The starting design is a nanobody against the bacillithiol system protein YtxJ from Bacteroidota.

Starting nanobody: EVQLVESGGGLVQPGGSLRLSCAASGFTSDRAILGWFRQAPGQEREFVAAILLRYGITDYSDSAEGRFTISRDNAKNTVYLQMNSLKPEDTGVYFCARLISSPGDYWSEVWGQGTQVTVSS

Target: MNWKNITSVTQLDDIIADNQVHAIFKHSTRCPVSSMAKRSLEFNEDLLPEGASIFYLDLIAHRDVSNAIAEKWNIRHESPQVLVIKGTEALYNASHENIDMADIAKFFSS

Co-folded model of the target and the binder:
């Protein structure tokens, strides 16, 4: 899995300006549900187009970024959570046990 | 309502093996995460192993890695913990759990009643 770390709020502005389909995975490093969600995404990484990556947020380290994500896309925070976005639009989100690459990868198909 | 019933505990000598079973009911989703925790007297419950039912993806504690194997049989809605090379420090009550997320950054467990494992010469 090619994870792209988000460590600052300004990176969200770059993601919005890119105006492409992206996924953002919000991970709580202390939560076994979140750890299993991360392993599940990695297990099914082949469902993504070759070279695709998912943005990764460490919720414990970067609560300011987590708050900004909820505000920018108007999605209530959950942990763990994945969002699929394009520009300022939230196309999809899933939380906890409902995080499954099969549901996410279809937004990346052409 | 989720119900978890453990079995297979007992007394075993060091180096021995036991196989624990957890019969689960009250949910229909294979997205569920089931796991095993254990508690020695005077200690907090500690994570042992977990499995995601849909894909069979597993996670193990450092103490369990290499000695214990979690597995599932979705047709029987049952999860197993094969414990090999048992040590006295493995003694405790073993609980089956379903890991359930709570709103925000929290999570909780639904527990079975537990099964006693005693490793003693």
């Amino acid at each position: 899995m090619n994870w792209k770390n988000i460590t600052s709020v300004t990176q969200l502005d770059d993601i919005i300006a890119d105006n492409q389909v992206h996924a953002i995975f919000k991970h709580s490093t202390r939560c076994p549900v979140s750890s299993m969600a991360k392993r599940s995404l990695e297990f099914n990484e082949d469902l993504l187009p070759e070279g695709a990556s998912i943005f990764y947020l460490d919720l414990i380290a970067h609560r300011d970024v987590s708050n900004a994500i909820a505000e920018k896309w108007n999605i209530r925070h959950e942990s763990p959570q994945v969002l699929v976005i394009k520009g300022t639009e939230a196309l999809y989100n899933a939380s906890h046990e409902n995080i499954d690459m099969a549901d996410i990868a279809k937004f990346f198909s052409s | 309502e989720v119900q978890l019933v453990e079995s297979g505990g007992g007394l075993v000598q060091p180096g021995g093996s036991l196989r624990l079973s957890c019969a689960a009911s009250g949910f229909t989703s294979d997205r569920a995460i089931l796991g095993w925790f254990r508690q020695a007297p005077g200690q907090e419950r500690e994570f042992v192993a977990a499995i995601l039912l849909r894909y069979g993806i597993t996670d193990y504690s450092d103490s369990a890695e290499g000695r214990f194997t979690i597995s599932r049989d979705n047709a029987k809605n049952t999860v197993y913990l094969q414990m090999n090379s048992l040590k006295p420090e493995d003694t405790g009550v073993y609980f089956c759990a379903r890991l359930i997320s709570s709103p925000g950054d929290y999570w909780s467990e639904v527990w079975g009643q537990g099964t006693q494992v005693t490793v003693s010469s």

All structures and binding outcomes here are computed, not measured. Numbering is sequential along each chain, with no antibody scheme.

The binder's CDR2 lies along the target's helical face from M36 to N44 and reaches target D100. In CDR1, I33 rests against target V33 and M36, while R31 meets an acidic patch of target E97, D100 and D103. CDR3 covers target C31, P32 and H96 and extends toward S79. Every swap below is in the binder and is made on the running best.

Q: In CDR3, P103 grazes target E78 and Y106 has no steady contact. What do P103D and Y106G do?

A: The variant is predicted to bind better and becomes the running best, carrying both swaps forward. Binder D103 holds nothing steadily and G106 only brushes target C31, but binder D105 gains a backbone hydrogen bond to target S28 and contact with I60. A more flexible loop may let D105 settle.

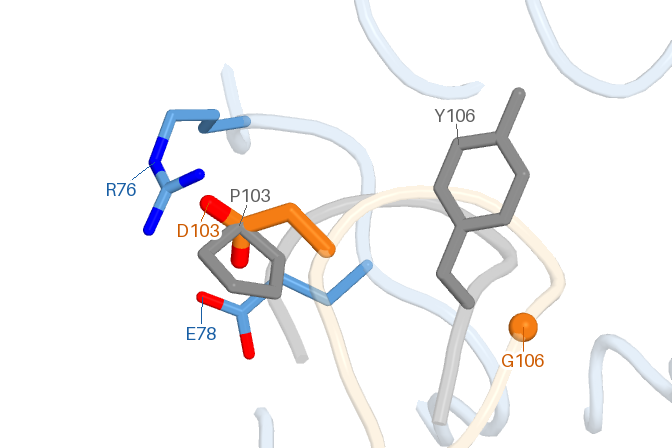
P103D and Y106G near target R76 and E78, with old side chains gray, new ones orange and target residues blue. Here and below, any dashes link polar atoms that lie close in one sampled model; the discussion ignores those that don't recur across predictions.

Q: Binder R31 and R98 pair with the acidic patch, I33 touches target V33 and M36, and S101 meets target H96. How do R31K, I33F, R98S and S101N fare?

A: They underperform by a wide margin in silico. No reliable pose emerges, so contacts cannot explain the result, though weaker charge pairing and crowding by phenylalanine are plausible.

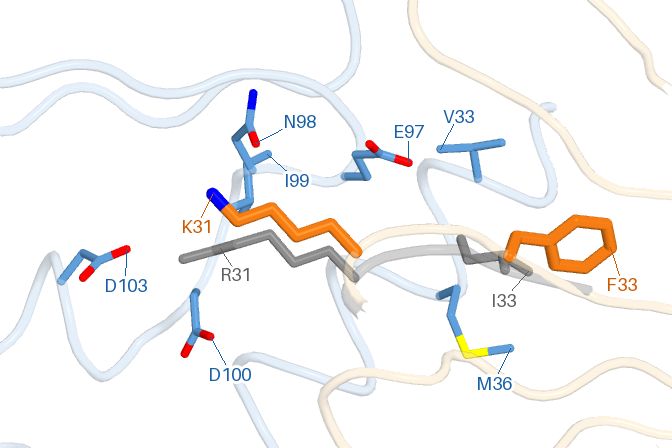
R31K and I33F overlaid on the earlier pose, near target V33, M36, E97 and D100.

Q: R54 in CDR2 forms a salt bridge with target D100, and D105 engages target S28, I60 and R63. What follows from R54L and D105G?

A: Predicted binding is worse. L54 merely skims target D100, and G105 skims target S79. Each swap removes a salt bridge, and either loss could be responsible.

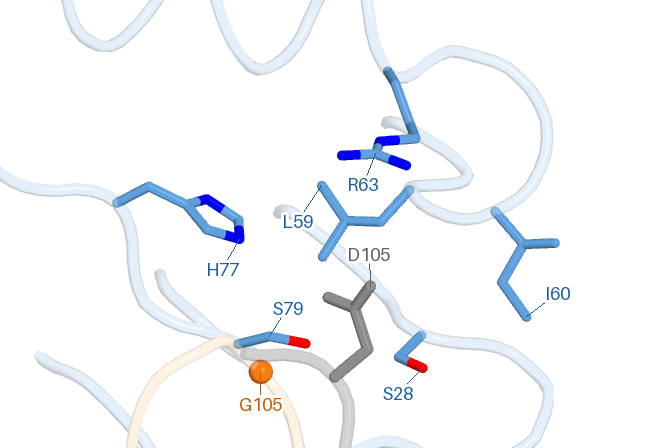
D105G near target S28, I60, R63 and S79.

Q: R31 bridges target D100 and D103 and bonds to the backbone of target N98, while binder R98 pairs with target E97. What about R31K with R98N?

A: This pair underperforms in silico. K31 keeps only the bridge to target D103, binder N98 has no steady partner, and D105 releases target S28 and I60. Lysine probably cannot reproduce arginine's broad hydrogen bonding, though R98N may contribute too.

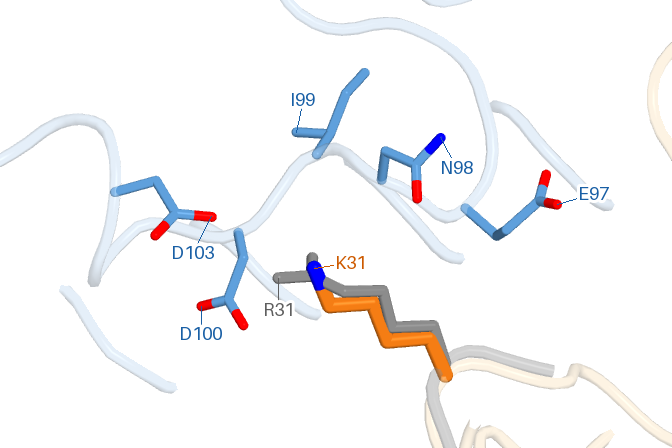
R31K near target E97, N98, D100 and D103.

Q: R31 sits at the acidic patch, L52 on target M36, and Y55 on target F43 and D100, while binder D103 is free. How do R31H, L52R, Y55T and D103E compare?

A: The variant is predicted to bind far worse. It cannot be placed with confidence, leaving the cause open, but a charge beside the nonpolar target M36 may be costly.

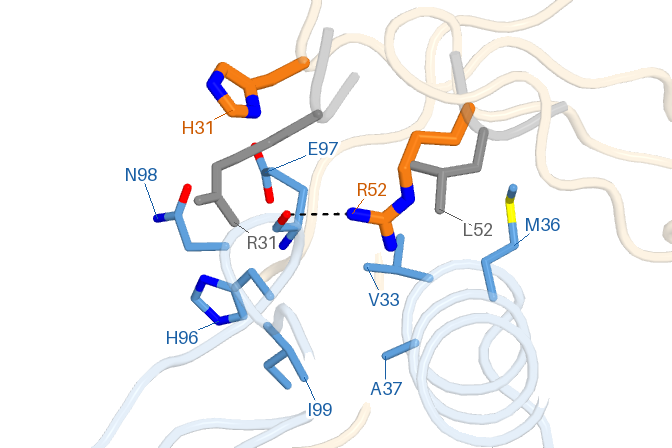
R31H and L52R near target M36, E97 and N98.

Q: In CDR3, S101 touches target H96 and S102 lacks a steady partner. What happens with S101A and S102R?

A: Predicted binding is about level, and the running best stays. A101 touches target V33 and H96, while R102 grazes target S79 and H96. Y55 gains a hydrogen bond to target N44, but D59 loses its packing against target R39. These small shifts may cancel.

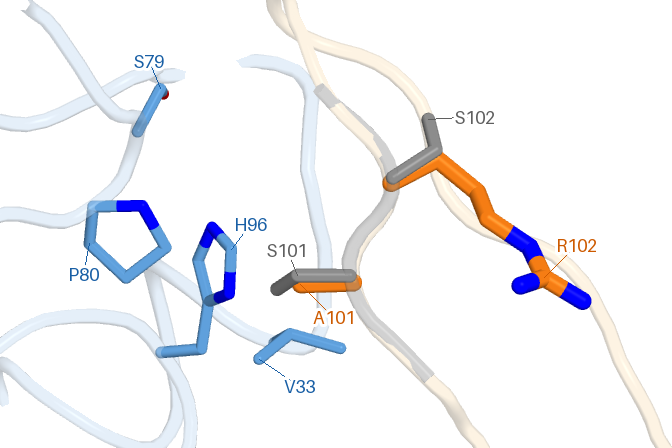
S101A and S102R near target V33, S79 and H96.

Q: R31 grips the acidic patch, while S29, I51 and G104 lightly touch target E97, M36 and S79, respectively. What do S29N, R31Y, I51V and G104S yield?

A: The result underperforms in silico. Y31 lies against target E97 and hydrogen-bonds to D100, N29 and S104 hold nothing steadily, and V51 still grazes target M36. A neutral ring forms no salt bridges, which likely matters here.

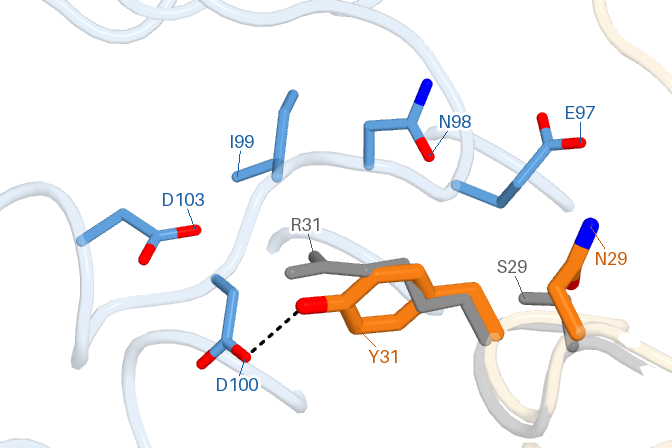
R31Y and S29N near target E97, D100 and D103.

Q: R31 meets the acidic patch, and L52, D59 and S101 meet target M36, R39 and H96, respectively. How do R31N, L52K, D59E and S101T fare?

A: Binding is predicted to be much worse. N31 hydrogen-bonds to target N98, K52 to the backbone of target E97 and I99, and E59 keeps the bridge to target R39. However, binder I33, I57 and L99 lose their respective contacts with target V33, M36 and P32. The new bonds apparently cannot repay the disturbed packing and R31's lost bridges.

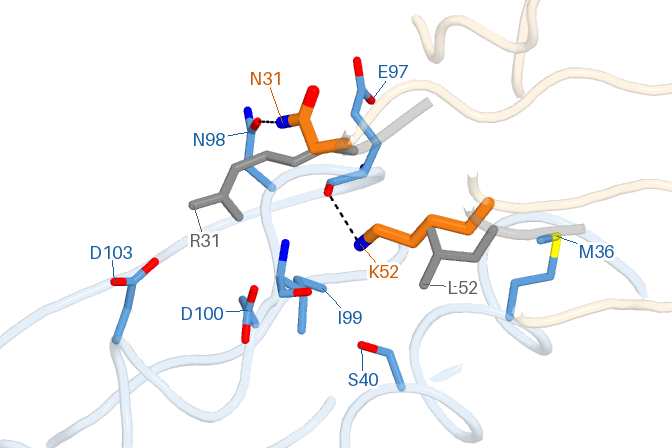
R31N and L52K near target M36, E97, N98 and I99.

Q: I57 lies across target M36, R39, S40 and F43, T58 skims that face, and R31 and D105 hold salt bridges. What comes of R31W, I57K, T58W and D105I?

A: In silico, the variant underperforms severely, with no dependable pose to explain why. Lost bridges and a lysine near the positive target R39 are possible causes.

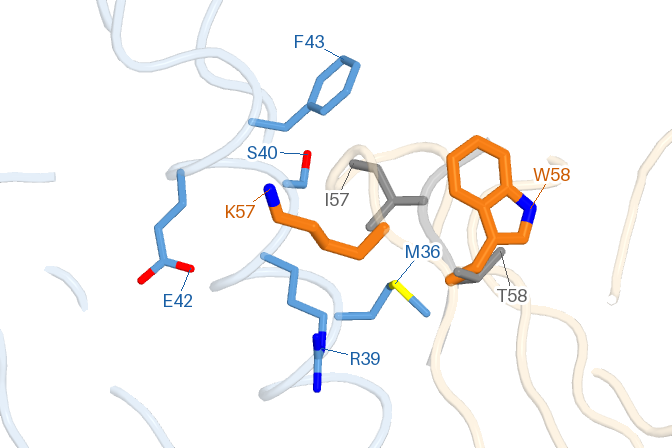
I57K and T58W overlaid on the earlier pose, near target M36, R39 and F43.

Q: R31 forms a salt bridge with target D100, and Y55 hydrogen-bonds to the same residue. What is the effect of R31L and Y55F?

A: The variant is predicted to bind far worse. L31 rests on target E97 and F55 on target F43 and N44, but neither side chain can bond to target D100. This suggests the patch needs polar partners, and a new bridge from binder D103 to target R76 does not compensate.

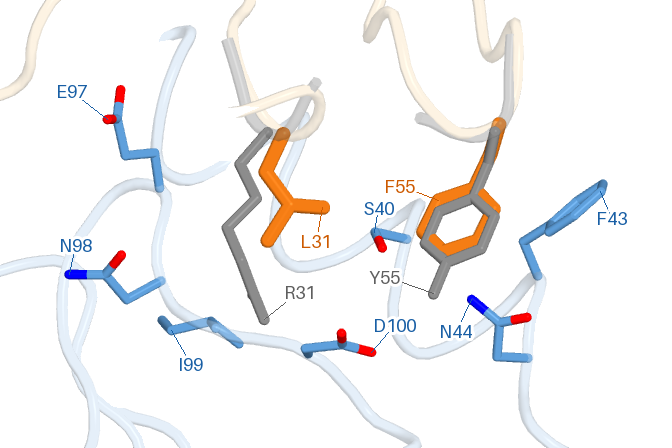
R31L and Y55F near target F43, N44, E97 and D100.

Q: Y55 touches target F43 and D100, W107 covers target C31 and P32, G106 brushes target C31, and S102 is free. What about Y55A, S102I, G106N and W107A?

A: Together they underperform heavily in silico, and the pose is too uncertain to read. Removing aromatic rings from separate parts of the interface may cost too much packing.

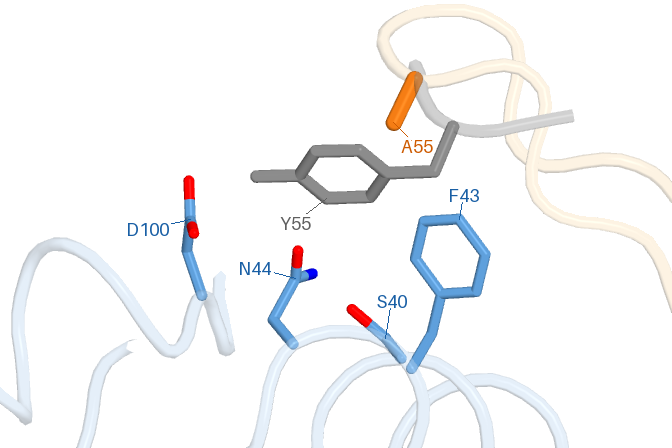
Y55A near target S40, F43, N44 and D100.

Q: I33 touches target V33 and M36, L99 target P32, and D105 target S28, I60 and R63, while G104 grazes target S79. How do I33P, L99I, G104N and D105G compare?

A: Worse binding is predicted. P33 keeps only target M36, binder I99 shifts to target V33, N104 has no steady contact, and G105 just brushes target C31. Packing gained elsewhere seemingly fails to offset the losses, including D105's bonds.

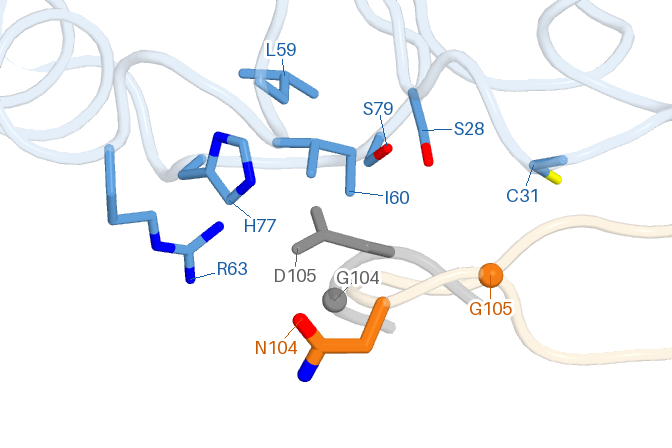
D105G and G104N near target S28, I60, R63 and S79.

Q: G104 skims target S79, and W107 rests on target C31 and P32. What do G104D and W107A do?

A: The variant roughly ties in silico and is not kept. D104 bridges target R63 and hydrogen-bonds to H77, whereas A107 holds nothing, and I33 and L99 slip off target V33 and P32. Polar gains may balance the lost packing.

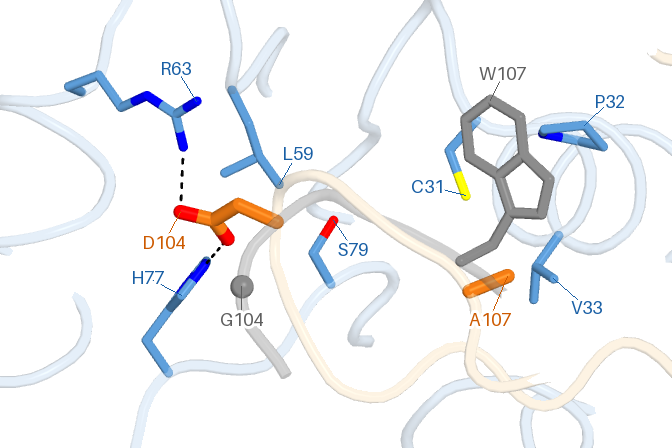
G104D and W107A near target C31, P32, R63 and H77.

Q: I33 sits on target V33 and M36, and L99 on target P32. What if I33V and L99I accompany G104D and W107A?

A: This combination is predicted to bind worse than the running best. Binder V33 touches only target M36, and binder I99 moves to target V33. D104 bridges target R63, but D105 loses target S28, I60 and R63. Comparison with the previous variant implicates the two added swaps, perhaps because their altered shapes reseat CDR3.

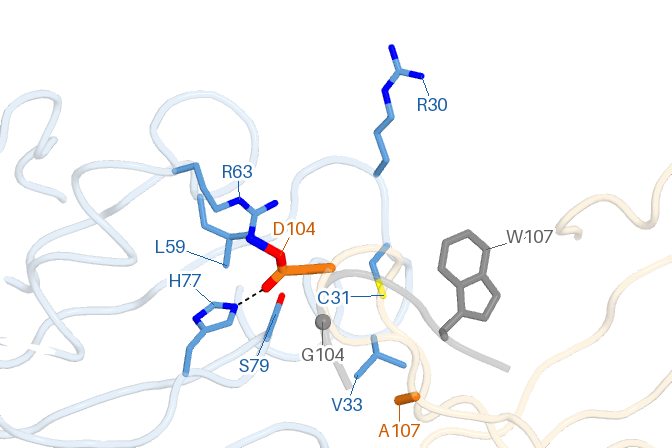
G104D and W107A near target C31, V33, R63 and H77.

Q: L52 meets target M36, L99 target P32, and D105 target S28, I60 and R63, while binder D103 is free. What follows from L52F, L99V, D103E and D105S?

A: They underperform greatly in silico. F52 moves to target S40, V99 to target V33, and E103 bonds to target S79, while S105 holds nothing. Displaced hydrophobic contacts and the missing aspartate probably outweigh the new bond.

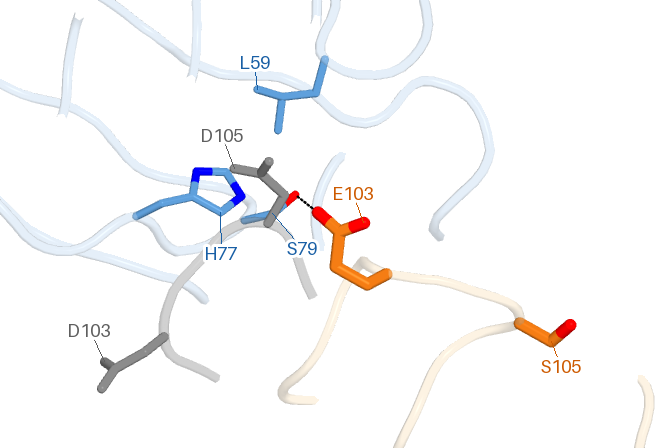
D105S and D103E near target L59, H77 and S79, with the old binder overlaid on the new pose.

Q: A50 grazes target M36, I57 spans the helical face, I100 skims target V33, and S101 touches target H96. How do A50V, I57V, I100Y and S101A fare?

A: The variant outperforms the running best in silico, and all four swaps carry forward. V50 presses against target P32 and M36, V57 keeps target R39 and F43, and Y100 and A101 touch what their predecessors did. Framework F47 now reaches target P32, Y55 reaches target S40, and R31 bonds to the backbone of target E97. Valine plausibly fills space that A50 left empty, though no variant isolates it.

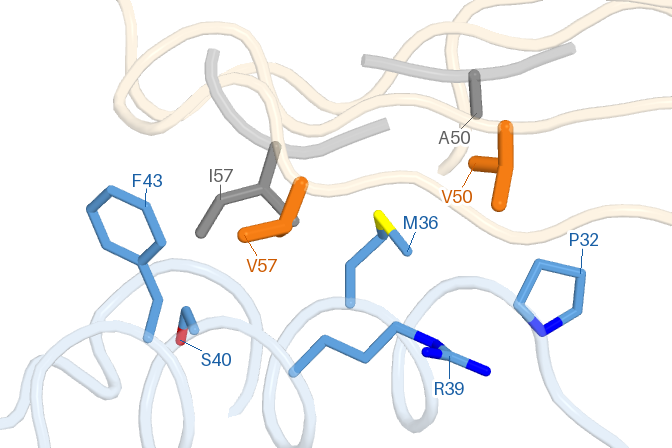
I57V and A50V near target P32, M36, R39 and F43.

Q: Binder D103 and G104 have no steady contacts in this running best. What happens with D103N and G104D?

A: Predicted binding hardly changes, so neither is kept. N103 brushes target S79, while D104 bridges target R63 and hydrogen-bonds to S28, H77 and S79. The contacts do not explain the tie, although stripping water from aspartate may offset its new bonds.

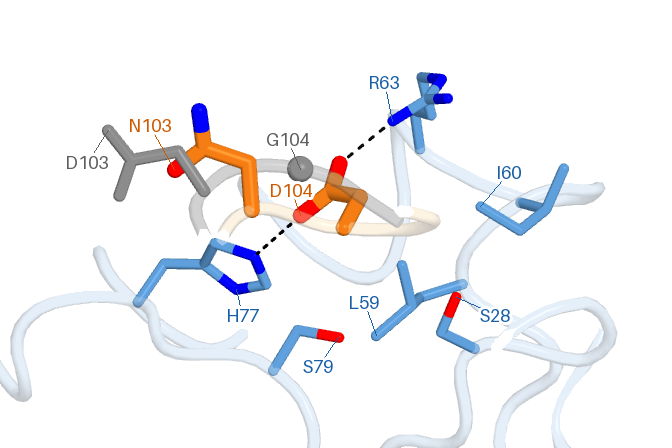
G104D and D103N near target S28, R63, H77 and S79.

Q: R31 holds target E97 and D100, D59 bonds to target S35 and R39, and A32 and I51 graze target E97 and M36, respectively. What do R31K, A32V, I51V and D59P yield?

A: The variant is predicted to bind far worse. K31 only skims the acidic patch, V32 holds nothing, and V51 still grazes target M36. P59 touches target M36 and R39 without a salt bridge, and T58 loses its backbone bond to target R39. Weakening two polar anchors together is the likely cause.

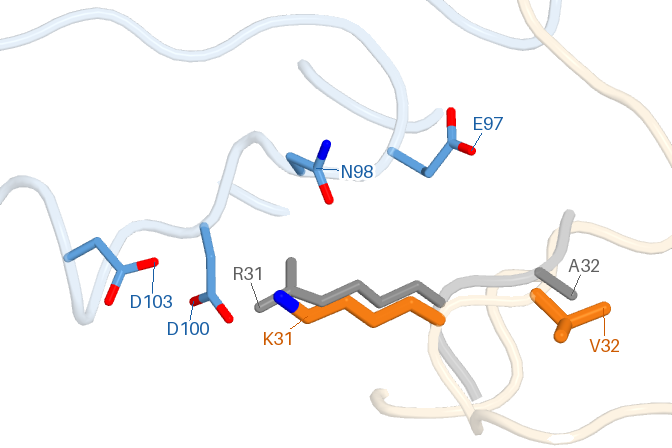
R31K and A32V near target E97, N98, D100 and D103.

The overall best carries A50V, I57V, I100Y, S101A, P103D and Y106G. It is predicted to bind far better than the start, with a confidently modelled interface.

Final nanobody: EVQLVESGGGLVQPGGSLRLSCAASGFTSDRAILGWFRQAPGQEREFVAVILLRYGVTDYSDSAEGRFTISRDNAKNTVYLQMNSLKPEDTGVYFCARLYASDGDGWSEVWGQGTQVTVSS

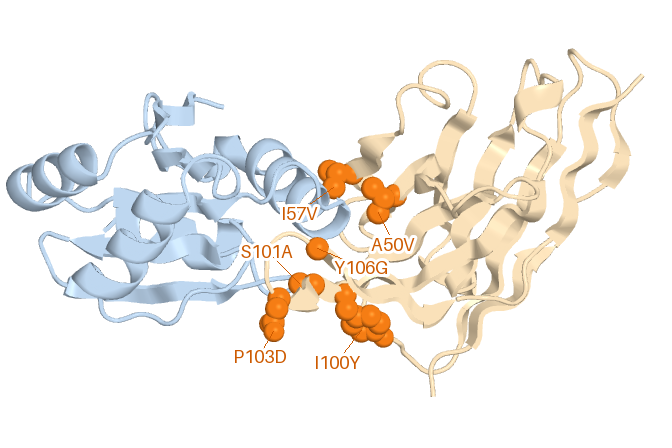
The final complex, with the target pale blue, the binder pale orange and side chains that differ from the start as orange spheres.

The predictions favor a snug hydrophobic center ringed by matched charges, though swaps always come in groups, so each position's role is inferred. Over target P32, V33 and M36, they favor binder I33, F47, V50, L52 and L99, with V57 against target R39 and F43. At the acidic patch, they favor arginines at binder positions 31, 54 and 98, plus tyrosine at 55, whose ring meets target F43 while its hydroxyl can bond to target D100. Aspartates at binder positions 59 and 105 complement target R39 and R63.

Binder positions 101 to 104 appear more tolerant, although extra bonds there need not improve predicted binding. W107 covers target C31 and P32, and its removal breaks even only alongside G104D. The predictions argue against replacing binder R31, even with lysine, removing the polar groups of Y55, D59 or D105, adding charge or bulk at L52, or reshaping I33 and L99.